How does a small protein grip a surface made largely of lysines and arginines? Their long, charged side chains are comfortable in water, and a binder must compensate for the water it displaces. This site on subunit F of the Na(+)-translocating NADH-quinone reductase, from the Terrabacteria group, mixes such residues with a cysteine-bearing loop and a few hydrophobic side chains.

The target sequence is: MKELTLVTKLGESHEVIIEKNMTIVKLAKKNKIQWGHACERGICAQCRTKVLEGAEFLNEVTKEEKLRLKKAERQDHYRLGCQIQVQEEGPVRLWHVPY

The starting design, a 91-residue minibinder, is: SELRRAHRRFKRALERRLPQNMVNSFDNFYDAVMEEEEEEEEEDVPSPEEYIKMMEEHAEDLIKQAGYDEELERHRRRFMRLLKRRFRRHR

Folding the sequences together gives this model.
């Protein structure tokens, strides 16, 4: 059952099988989906991701995300794809929105 | 102003060597660091030292992606020196 939708920066939608304990960057890579990244440490923010649906099924915002993303960005549901993990099954939609 | 000029020079040097989205990300973080200086939160607020460390790591990652370049490294060093100096005064 696929419950996670990854929307690339070009607007292509991909449904993937949820895998717990895997970051969105790693999950996208495993499924051969283009999701920008470099450091995977929450620094470069090339993996910036907007949560369109299902924030309640994700891990909590990490300290790295609080440091790297402006308060206004966090309030507008931006996170970092290298930090996001799905922790509960449910409908989740994520959109890659790099700077 | 000395810091702002150093930031602009480093940014321009990066633009000549890297895709714009990478430079935009760096510029956005610089803005975030400067905005944090003006606002304070009580819990879970990273220290100025943490912001500076992350900025330094970001700048070093950009140099690595651009490849070694003596001019670019000079701009990075000046920018980081001035940024660190600015935050010492606010402690």
């Amino acid at each position: 059952m696929k419950e996670l939708t990854l929307v690339t920066k070009l607007g292509e939608s991909h449904e993937v099988i949820i895998e717990k304990n895997m970051t969105i960057v790693k999950l996208a890579k495993k499924n051969k989906i283009q999701w920008g990244h470099a450091c995977e440490r929450g620094i470069c923010a090339q993996c910036r991701t907007k949560v369109l649906e299902g924030a309640e099924f994700l891990n909590e915002v990490t300290k790295e995300e609080k440091l790297r993303l402006k308060k206004a960005e966090r309030q507008d549901h931006y996170r970092l794809g290298c930090q996001i993990q799905v922790q509960e099954e449910g409908p989740v939609r994520l959109w890659h929105v790099p700077y | 102003s000395e810091l702002r000029r150093a930031h602009r020079r480093f940014k321009r040097a990066l633009e000549r060597r890297l895709p714009q989205n990478m430079v935009n990300s760096f510029d956005n973080f610089y803005d975030a660091v400067m905005e944090e200086e003006e606002e304070e939160e009580e819990e879970d607020v990273p220290s100025p030292e943490e912001y500076i460390k992350m900025m330094e790591e970001h700048a070093e990652d950009l140099i690595k992606q651009a490849g070694y370049d003596e001019e670019l490294e000079r701009h990075r060093r000046r920018f980081m020196r001035l940024l660190k100096r600015r935050f010492r005064r606010h402690r």

All structures and shifts in binding described here are computed, and none has been checked by experiment.

The starting design is our first baseline, the best design so far, against which each candidate is compared. Its second helix lies against the target's Arg68, Lys70 and Tyr99. Its third helix covers the target's Ile43, Cys44 and Leu67 and forms salt bridges with Arg41 and Lys63.

The first candidate combines Phe29Ile and Glu50Asn, and its predicted affinity is lower. In the baseline, Phe29 on helix 2 rests against the target's Arg68, while Glu50 on helix 3 pairs with the target's Lys63. The candidate cannot be placed reliably on the target, so losing either the aromatic face or the charge could be responsible.

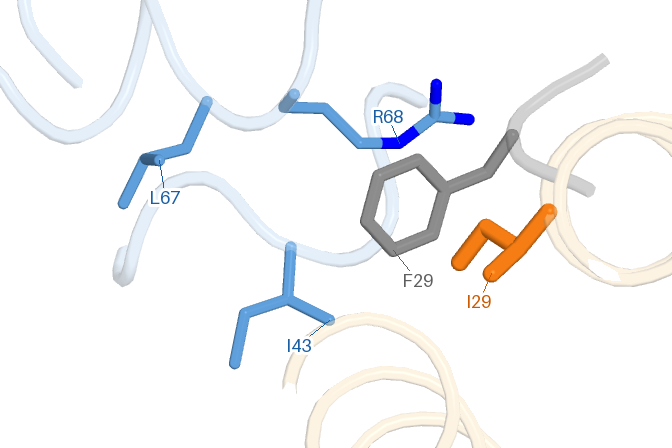
Phe29Ile, with the old side chain in gray, the new one in orange, and the target's Ile43, Leu67 and Arg68 in blue. Throughout, dashed lines are the polar contacts of just the one model drawn; only those that persist from model to model count as bonds in the text.

With Asn28Tyr and Gln65Tyr, predicted affinity is also lower. Asn28 on helix 2 hydrogen bonds to the target's Arg68 and Tyr99, whereas Gln65 on helix 3 only grazes its Ala38. Bulky rings may fit poorly in place of these amides, but without a dependable model of the complex, neither can be singled out.

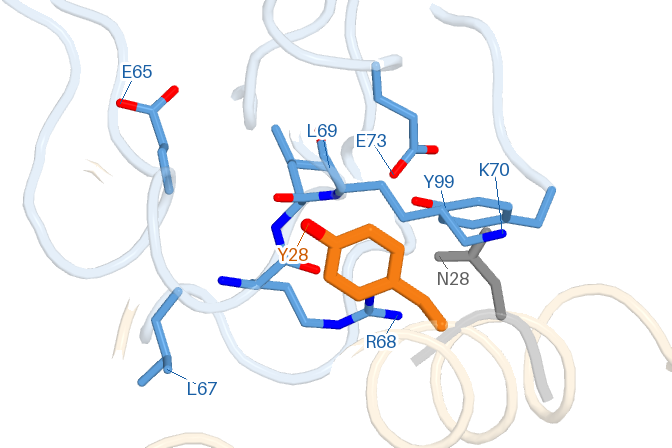
Asn28Tyr, overlaid on the baseline's pose, near the target's Arg68, Lys70, Glu73 and Tyr99.

Asn21Met, Asn24Tyr and Glu50Trp together give a far lower predicted affinity. Both helix 2 asparagines sit at the fringe of the target's Tyr99, and Glu50 offers a charge to its Lys63. All the replacements are larger and more hydrophobic, which may suit these edges badly, though no trustworthy binding geometry emerges to show it.

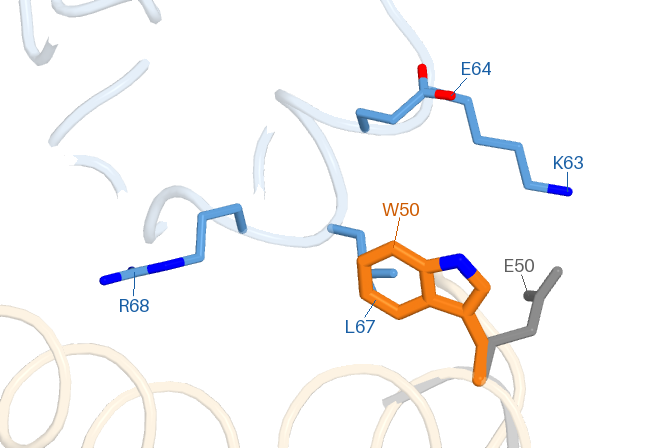
Glu50Trp, overlaid on the baseline's pose, beside the target's Lys63, Glu64, Leu67 and Arg68.

Tyr51Leu leaves predicted affinity about the same. On helix 3, leucine leans on the target's Leu67 just as tyrosine does, suggesting that this contact needs neither the ring nor its hydroxyl. The baseline keeps its tyrosine.

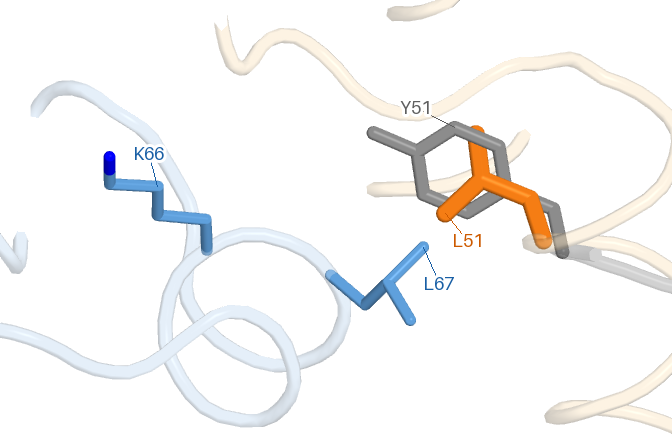
Tyr51Leu next to the target's Lys66 and Leu67.

For Ala32Glu, predicted affinity is essentially unchanged. This helix 2 position still touches the target's Lys70, but the new carboxylate also approaches its Glu73, so attraction and repulsion may cancel. Elsewhere, the binder's Asp44 gains packing against the target's Lys66, while Glu50 loses its salt bridge and Tyr51 and Glu57 lose packing. The mutation is not kept.

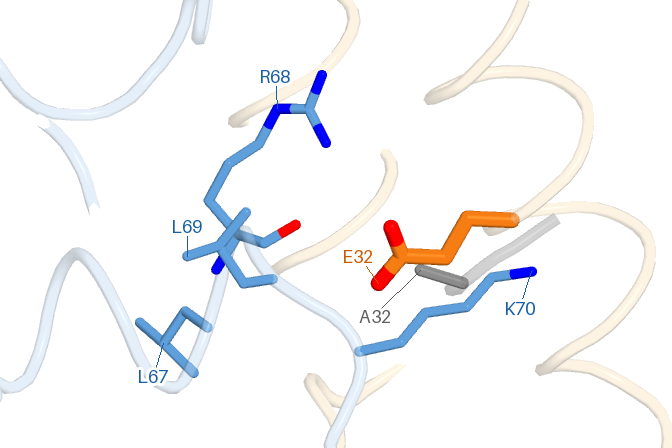
Ala32Glu alongside the target's Leu67, Arg68, Leu69 and Lys70.

Pairing Ser25Phe with Asp31Glu makes predicted affinity much lower. Ser25 on helix 2 is closely surrounded, hydrogen bonding to the target's Arg68 and Cys44 backbone and touching its Tyr99. Asp31, on the same helix, hardly reaches the target's Lys70. Crowding by the phenyl ring is a plausible cause, although the candidate has no reliable pose to inspect.

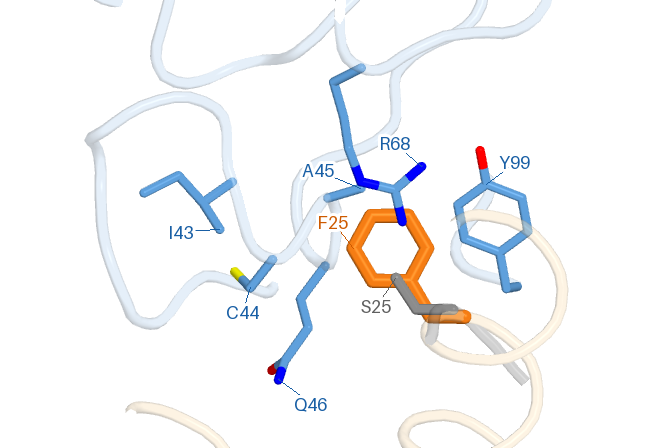
Ser25Phe, overlaid on the baseline's pose, among the target's Cys44, Ala45, Arg68 and Tyr99.

Next comes Asp61Ile, and predicted affinity is higher. The aspartate on helix 3 forms a salt bridge with the target's Arg41; isoleucine instead settles against its Cys39, Ile43 and Cys44. The binder's Gln65 also gains a hydrogen bond to the target's Gln46. Exposed salt bridges compete with water, so covering this nonpolar patch is probably worth more than the lost charge pair. This candidate becomes the baseline.

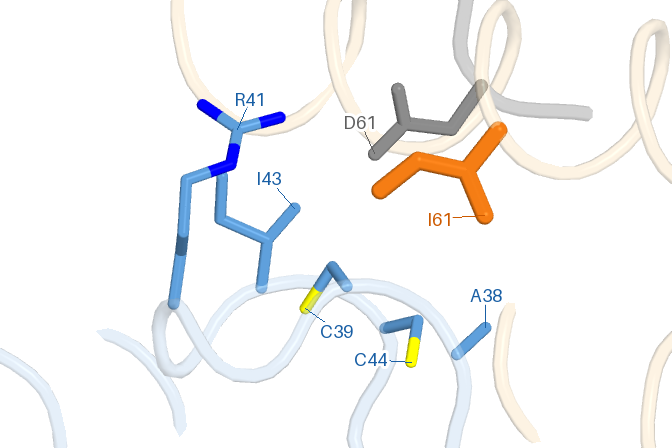
Asp61Ile against the target's Cys39, Arg41, Ile43 and Cys44.

A candidate carrying Ser25Asp and Glu35Asn has lower predicted affinity. Asp25 forms a salt bridge with the target's Arg68 and hydrogen bonds to the backbone of Ala45 instead of Cys44. Meanwhile, Asn35 on helix 2 gives up the baseline's salt bridge to the target's Lys70, and the binder's Ile61 slips off Cys44. These losses, or the cost of confining a charge at position 25, may outweigh the new pairing.

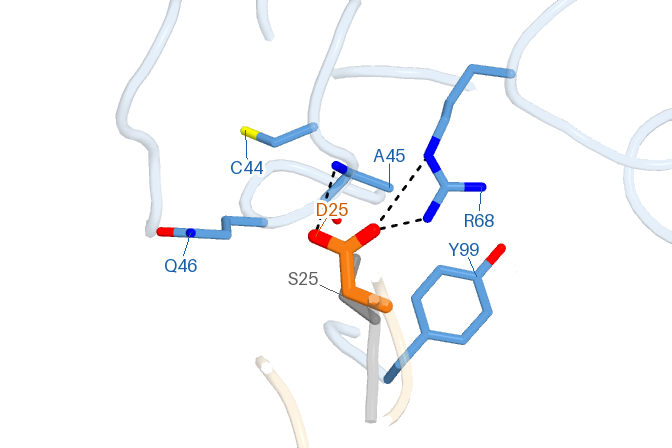
Ser25Asp with the target's Cys44, Ala45, Arg68 and Tyr99.

When Glu35Ser, Glu57Lys and Gln65Arg arrive together, predicted affinity is lower. Ser35 loses the salt bridge to the target's Lys70. Lys57 on helix 3 still touches the target's Ile43 but cannot pair with Arg41, and Arg65 drops the hydrogen bond to its Gln46. The binder's Asn21 picks up Gln46, but Asn28 and Ile61 lose contacts. Making the binder more positive is likely unfavorable against so basic a surface.

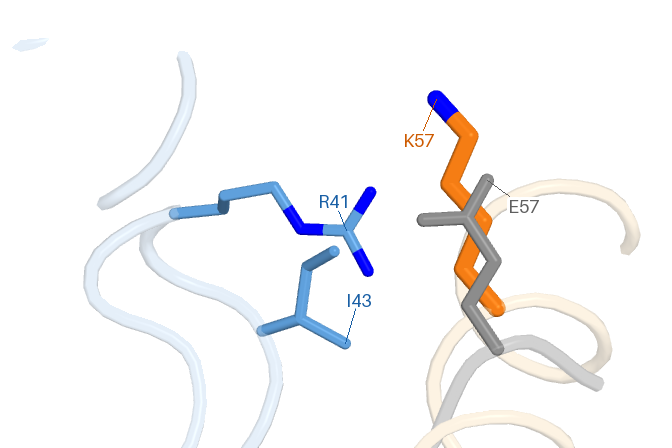
Glu57Lys near the target's Arg41 and Ile43.

Asn24Leu with Ile61Asn sends predicted affinity far lower. In the baseline, Asn24 lies against the target's Tyr99 and Ile61 covers its Cys39, Ile43 and Cys44. No convincing complex is modelled for the candidate. The drop fits a preference for a nonpolar residue at 61, though Leu24 may contribute.

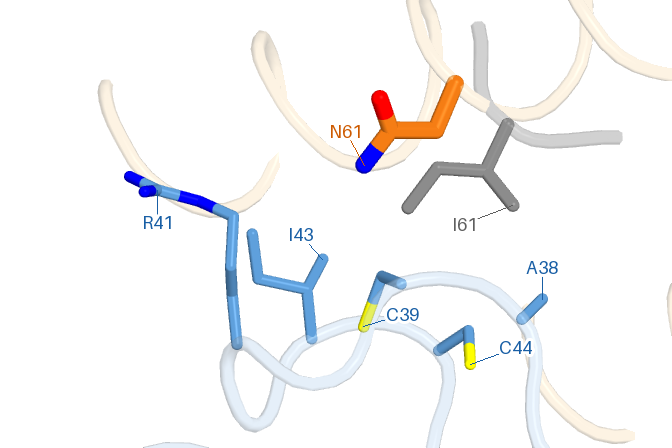
Ile61Asn beside the target's Cys39, Arg41, Ile43 and Cys44.

Met22His, Tyr51Phe and Met54Lys yield roughly the same predicted affinity. His22 on helix 2 preserves the contact with the target's Gln46, and Phe51 the one with its Leu67. On helix 3, Met54 spans the target's Ile43, Leu67 and Arg68, whereas lysine retains only Leu67, and the binder's Glu57 loses its salt bridge. The contacts do not explain why these losses cost so little. The baseline stands.

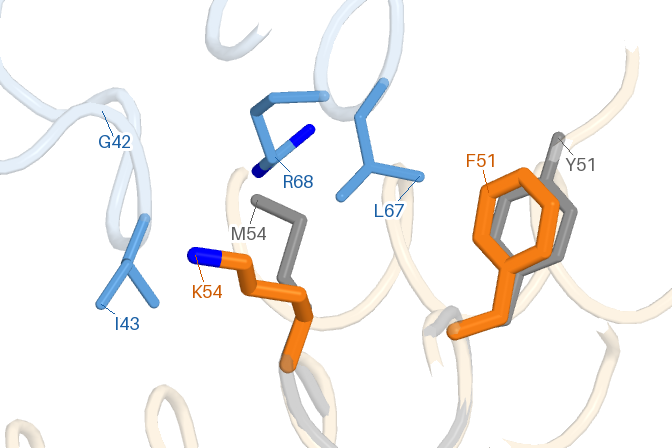
Met54Lys and Tyr51Phe with the target's Ile43, Leu67 and Arg68.

With Met22Arg, Phe29Trp and Glu50Leu, predicted affinity comes out lower. Trp29 keeps the contact with the target's Arg68, extends to Ile43 and Leu67, and hydrogen bonds to the Ile43 backbone. Leu50 meets the target's Leu67, and Arg22 stays on its Gln46. However, the binder's Ser25 loses a hydrogen bond to Arg68, and Ala32 and Met54 lose packing. The larger ring may be gaining contacts at its neighbors' expense.

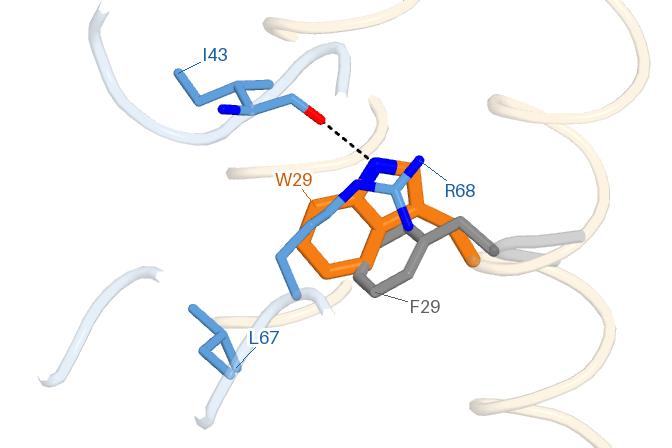
Phe29Trp against the target's Ile43, Leu67 and Arg68.

Combining Asn21Ser and Asn28Tyr gives a higher predicted affinity. Position 21 remains at the margin of the target's Pro98 and Tyr99. Tyr28 trades hydrogen bonds for packing across the target's Lys70, Glu73 and Tyr99, while the binder's Tyr51, Met54 and Glu57 lose some contact. The ring's broad surface may help, but Asn28Tyr also appeared in an earlier, lower-ranked candidate, so the accompanying residues seem to matter. Both mutations enter the baseline.

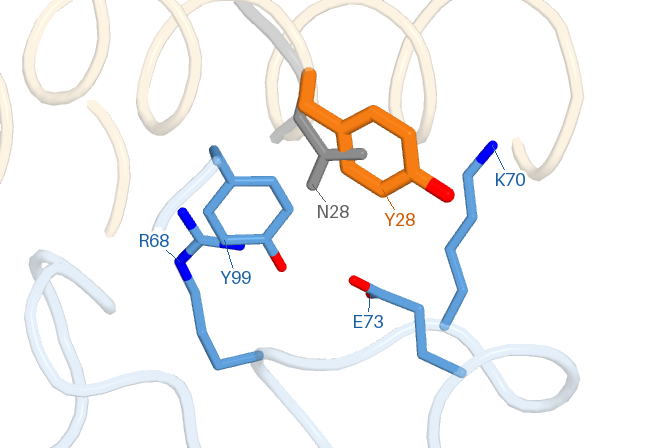
Asn28Tyr among the target's Arg68, Lys70, Glu73 and Tyr99.

Ser25Ala, Tyr28Asn and Tyr51Phe follow, and predicted affinity is higher. Ala25 sheds the serine hydroxyl's hydrogen bonds but keeps its backbone bond to the target's Arg68 and its contact with Tyr99. The restored Asn28 touches only Tyr99, position 51 has no stable contact before or after, and the binder's Met54 regains the target's Ile43. Perhaps a methyl group is cheaper to bury than a hydroxyl, but the contacts offer no clear explanation. All three mutations carry forward.

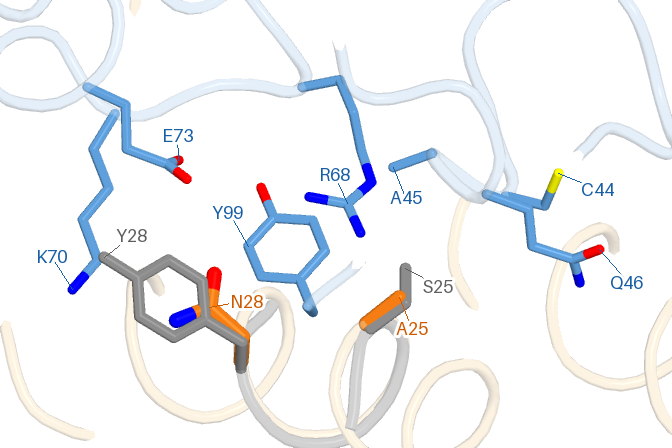
Ser25Ala and Tyr28Asn near the target's Cys44, Arg68, Lys70, Glu73 and Tyr99.

For Ala25Asn, His58Phe and Tyr68Phe, predicted affinity is far lower. Asn25 adds hydrogen bonds to the target's Cys44 backbone and Arg68. Phe58 on helix 3 keeps histidine's contacts with the target's Ile43 and Cys44 and also reaches Arg68. The binder's own residue 68, in a loop, makes no lasting contact either way. Its Asn28 gains contacts, while Met22 leaves the target's Gln46. These mostly richer contacts do not explain the drop, though burying a larger polar group at 25 could be costly.

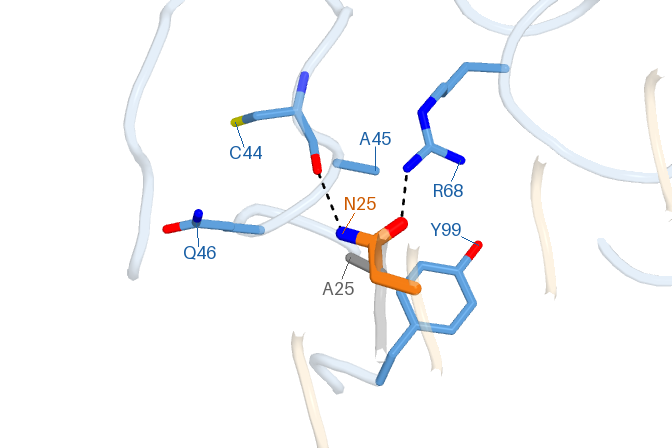
Ala25Asn beside the target's Cys44, Gln46, Arg68 and Tyr99.

Met22Ser, Ala25Asp and Met54Thr result in a much lower predicted affinity. Asp25 pairs with the target's Arg68 and hydrogen bonds to its backbone at Ala45 and Gln46. The shorter Ser22 scarcely reaches Gln46, however, and Thr54 no longer touches Arg68. The binder's Glu57 also loses its salt bridge, and Ile61 parts from the target's Cys44, as in the other Asp25 candidate. The new polar bonds may not repay the lost packing and displaced water.

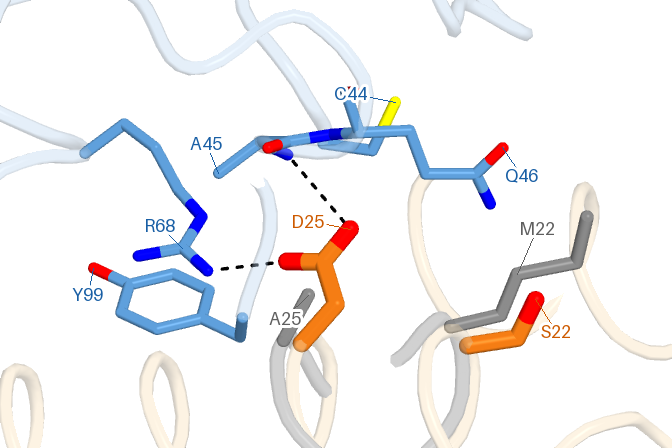
Ala25Asp and Met22Ser with the target's Cys44, Ala45, Gln46, Arg68 and Tyr99.

The best design overall carries Asn21Ser, Ser25Ala, Tyr51Phe and Asp61Ile, and its predicted affinity is far higher than the starting design's.

Its sequence is: SELRRAHRRFKRALERRLPQSMVNAFDNFYDAVMEEEEEEEEEDVPSPEEFIKMMEEHAEILIKQAGYDEELERHRRRFMRLLKRRFRRHR

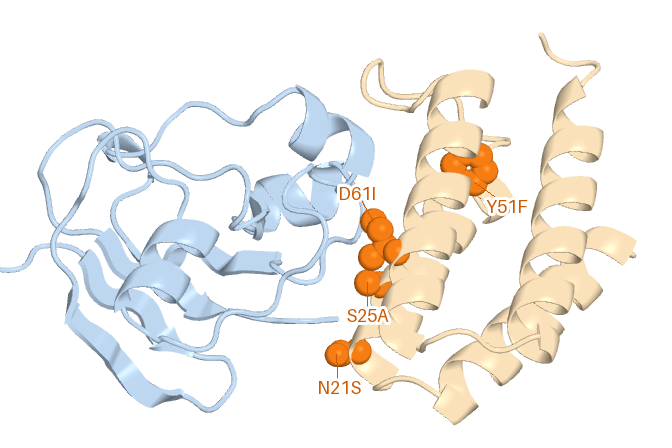
The whole final complex, with the target in pale blue, the binder in pale orange, and side chains that differ from the start as orange spheres.

Against this target, the predictions favor a nonpolar side chain at binder position 61, covering the target's Cys39, Ile43 and Cys44. Isoleucine there is the only improvement traced to a single mutation. The binder's His58 and Met54 extend that cover toward the target's Leu67 and Arg68, while position 51 tolerates leucine or phenylalanine. On helix 2, the favored design has a small alanine at 25, Phe29 against the target's Arg68, Met22 against its Gln46, and Asn24 and Asn28 against its Tyr99. Tyrosine can also serve at 28, depending on context.

Around this center, the binder's Glu36, Asp44 and Glu57 pair with the target's Lys70, Arg74 and Arg41, respectively, and Gln65 hydrogen bonds to its Gln46. Judging from combined mutations, the predictions disfavor phenylalanine, asparagine or aspartate at 25, a polar residue at 61, and a broad shift toward positive charge. They also caution against adding hydrogen bonds for their own sake, since several candidates gain them and still have lower predicted affinity.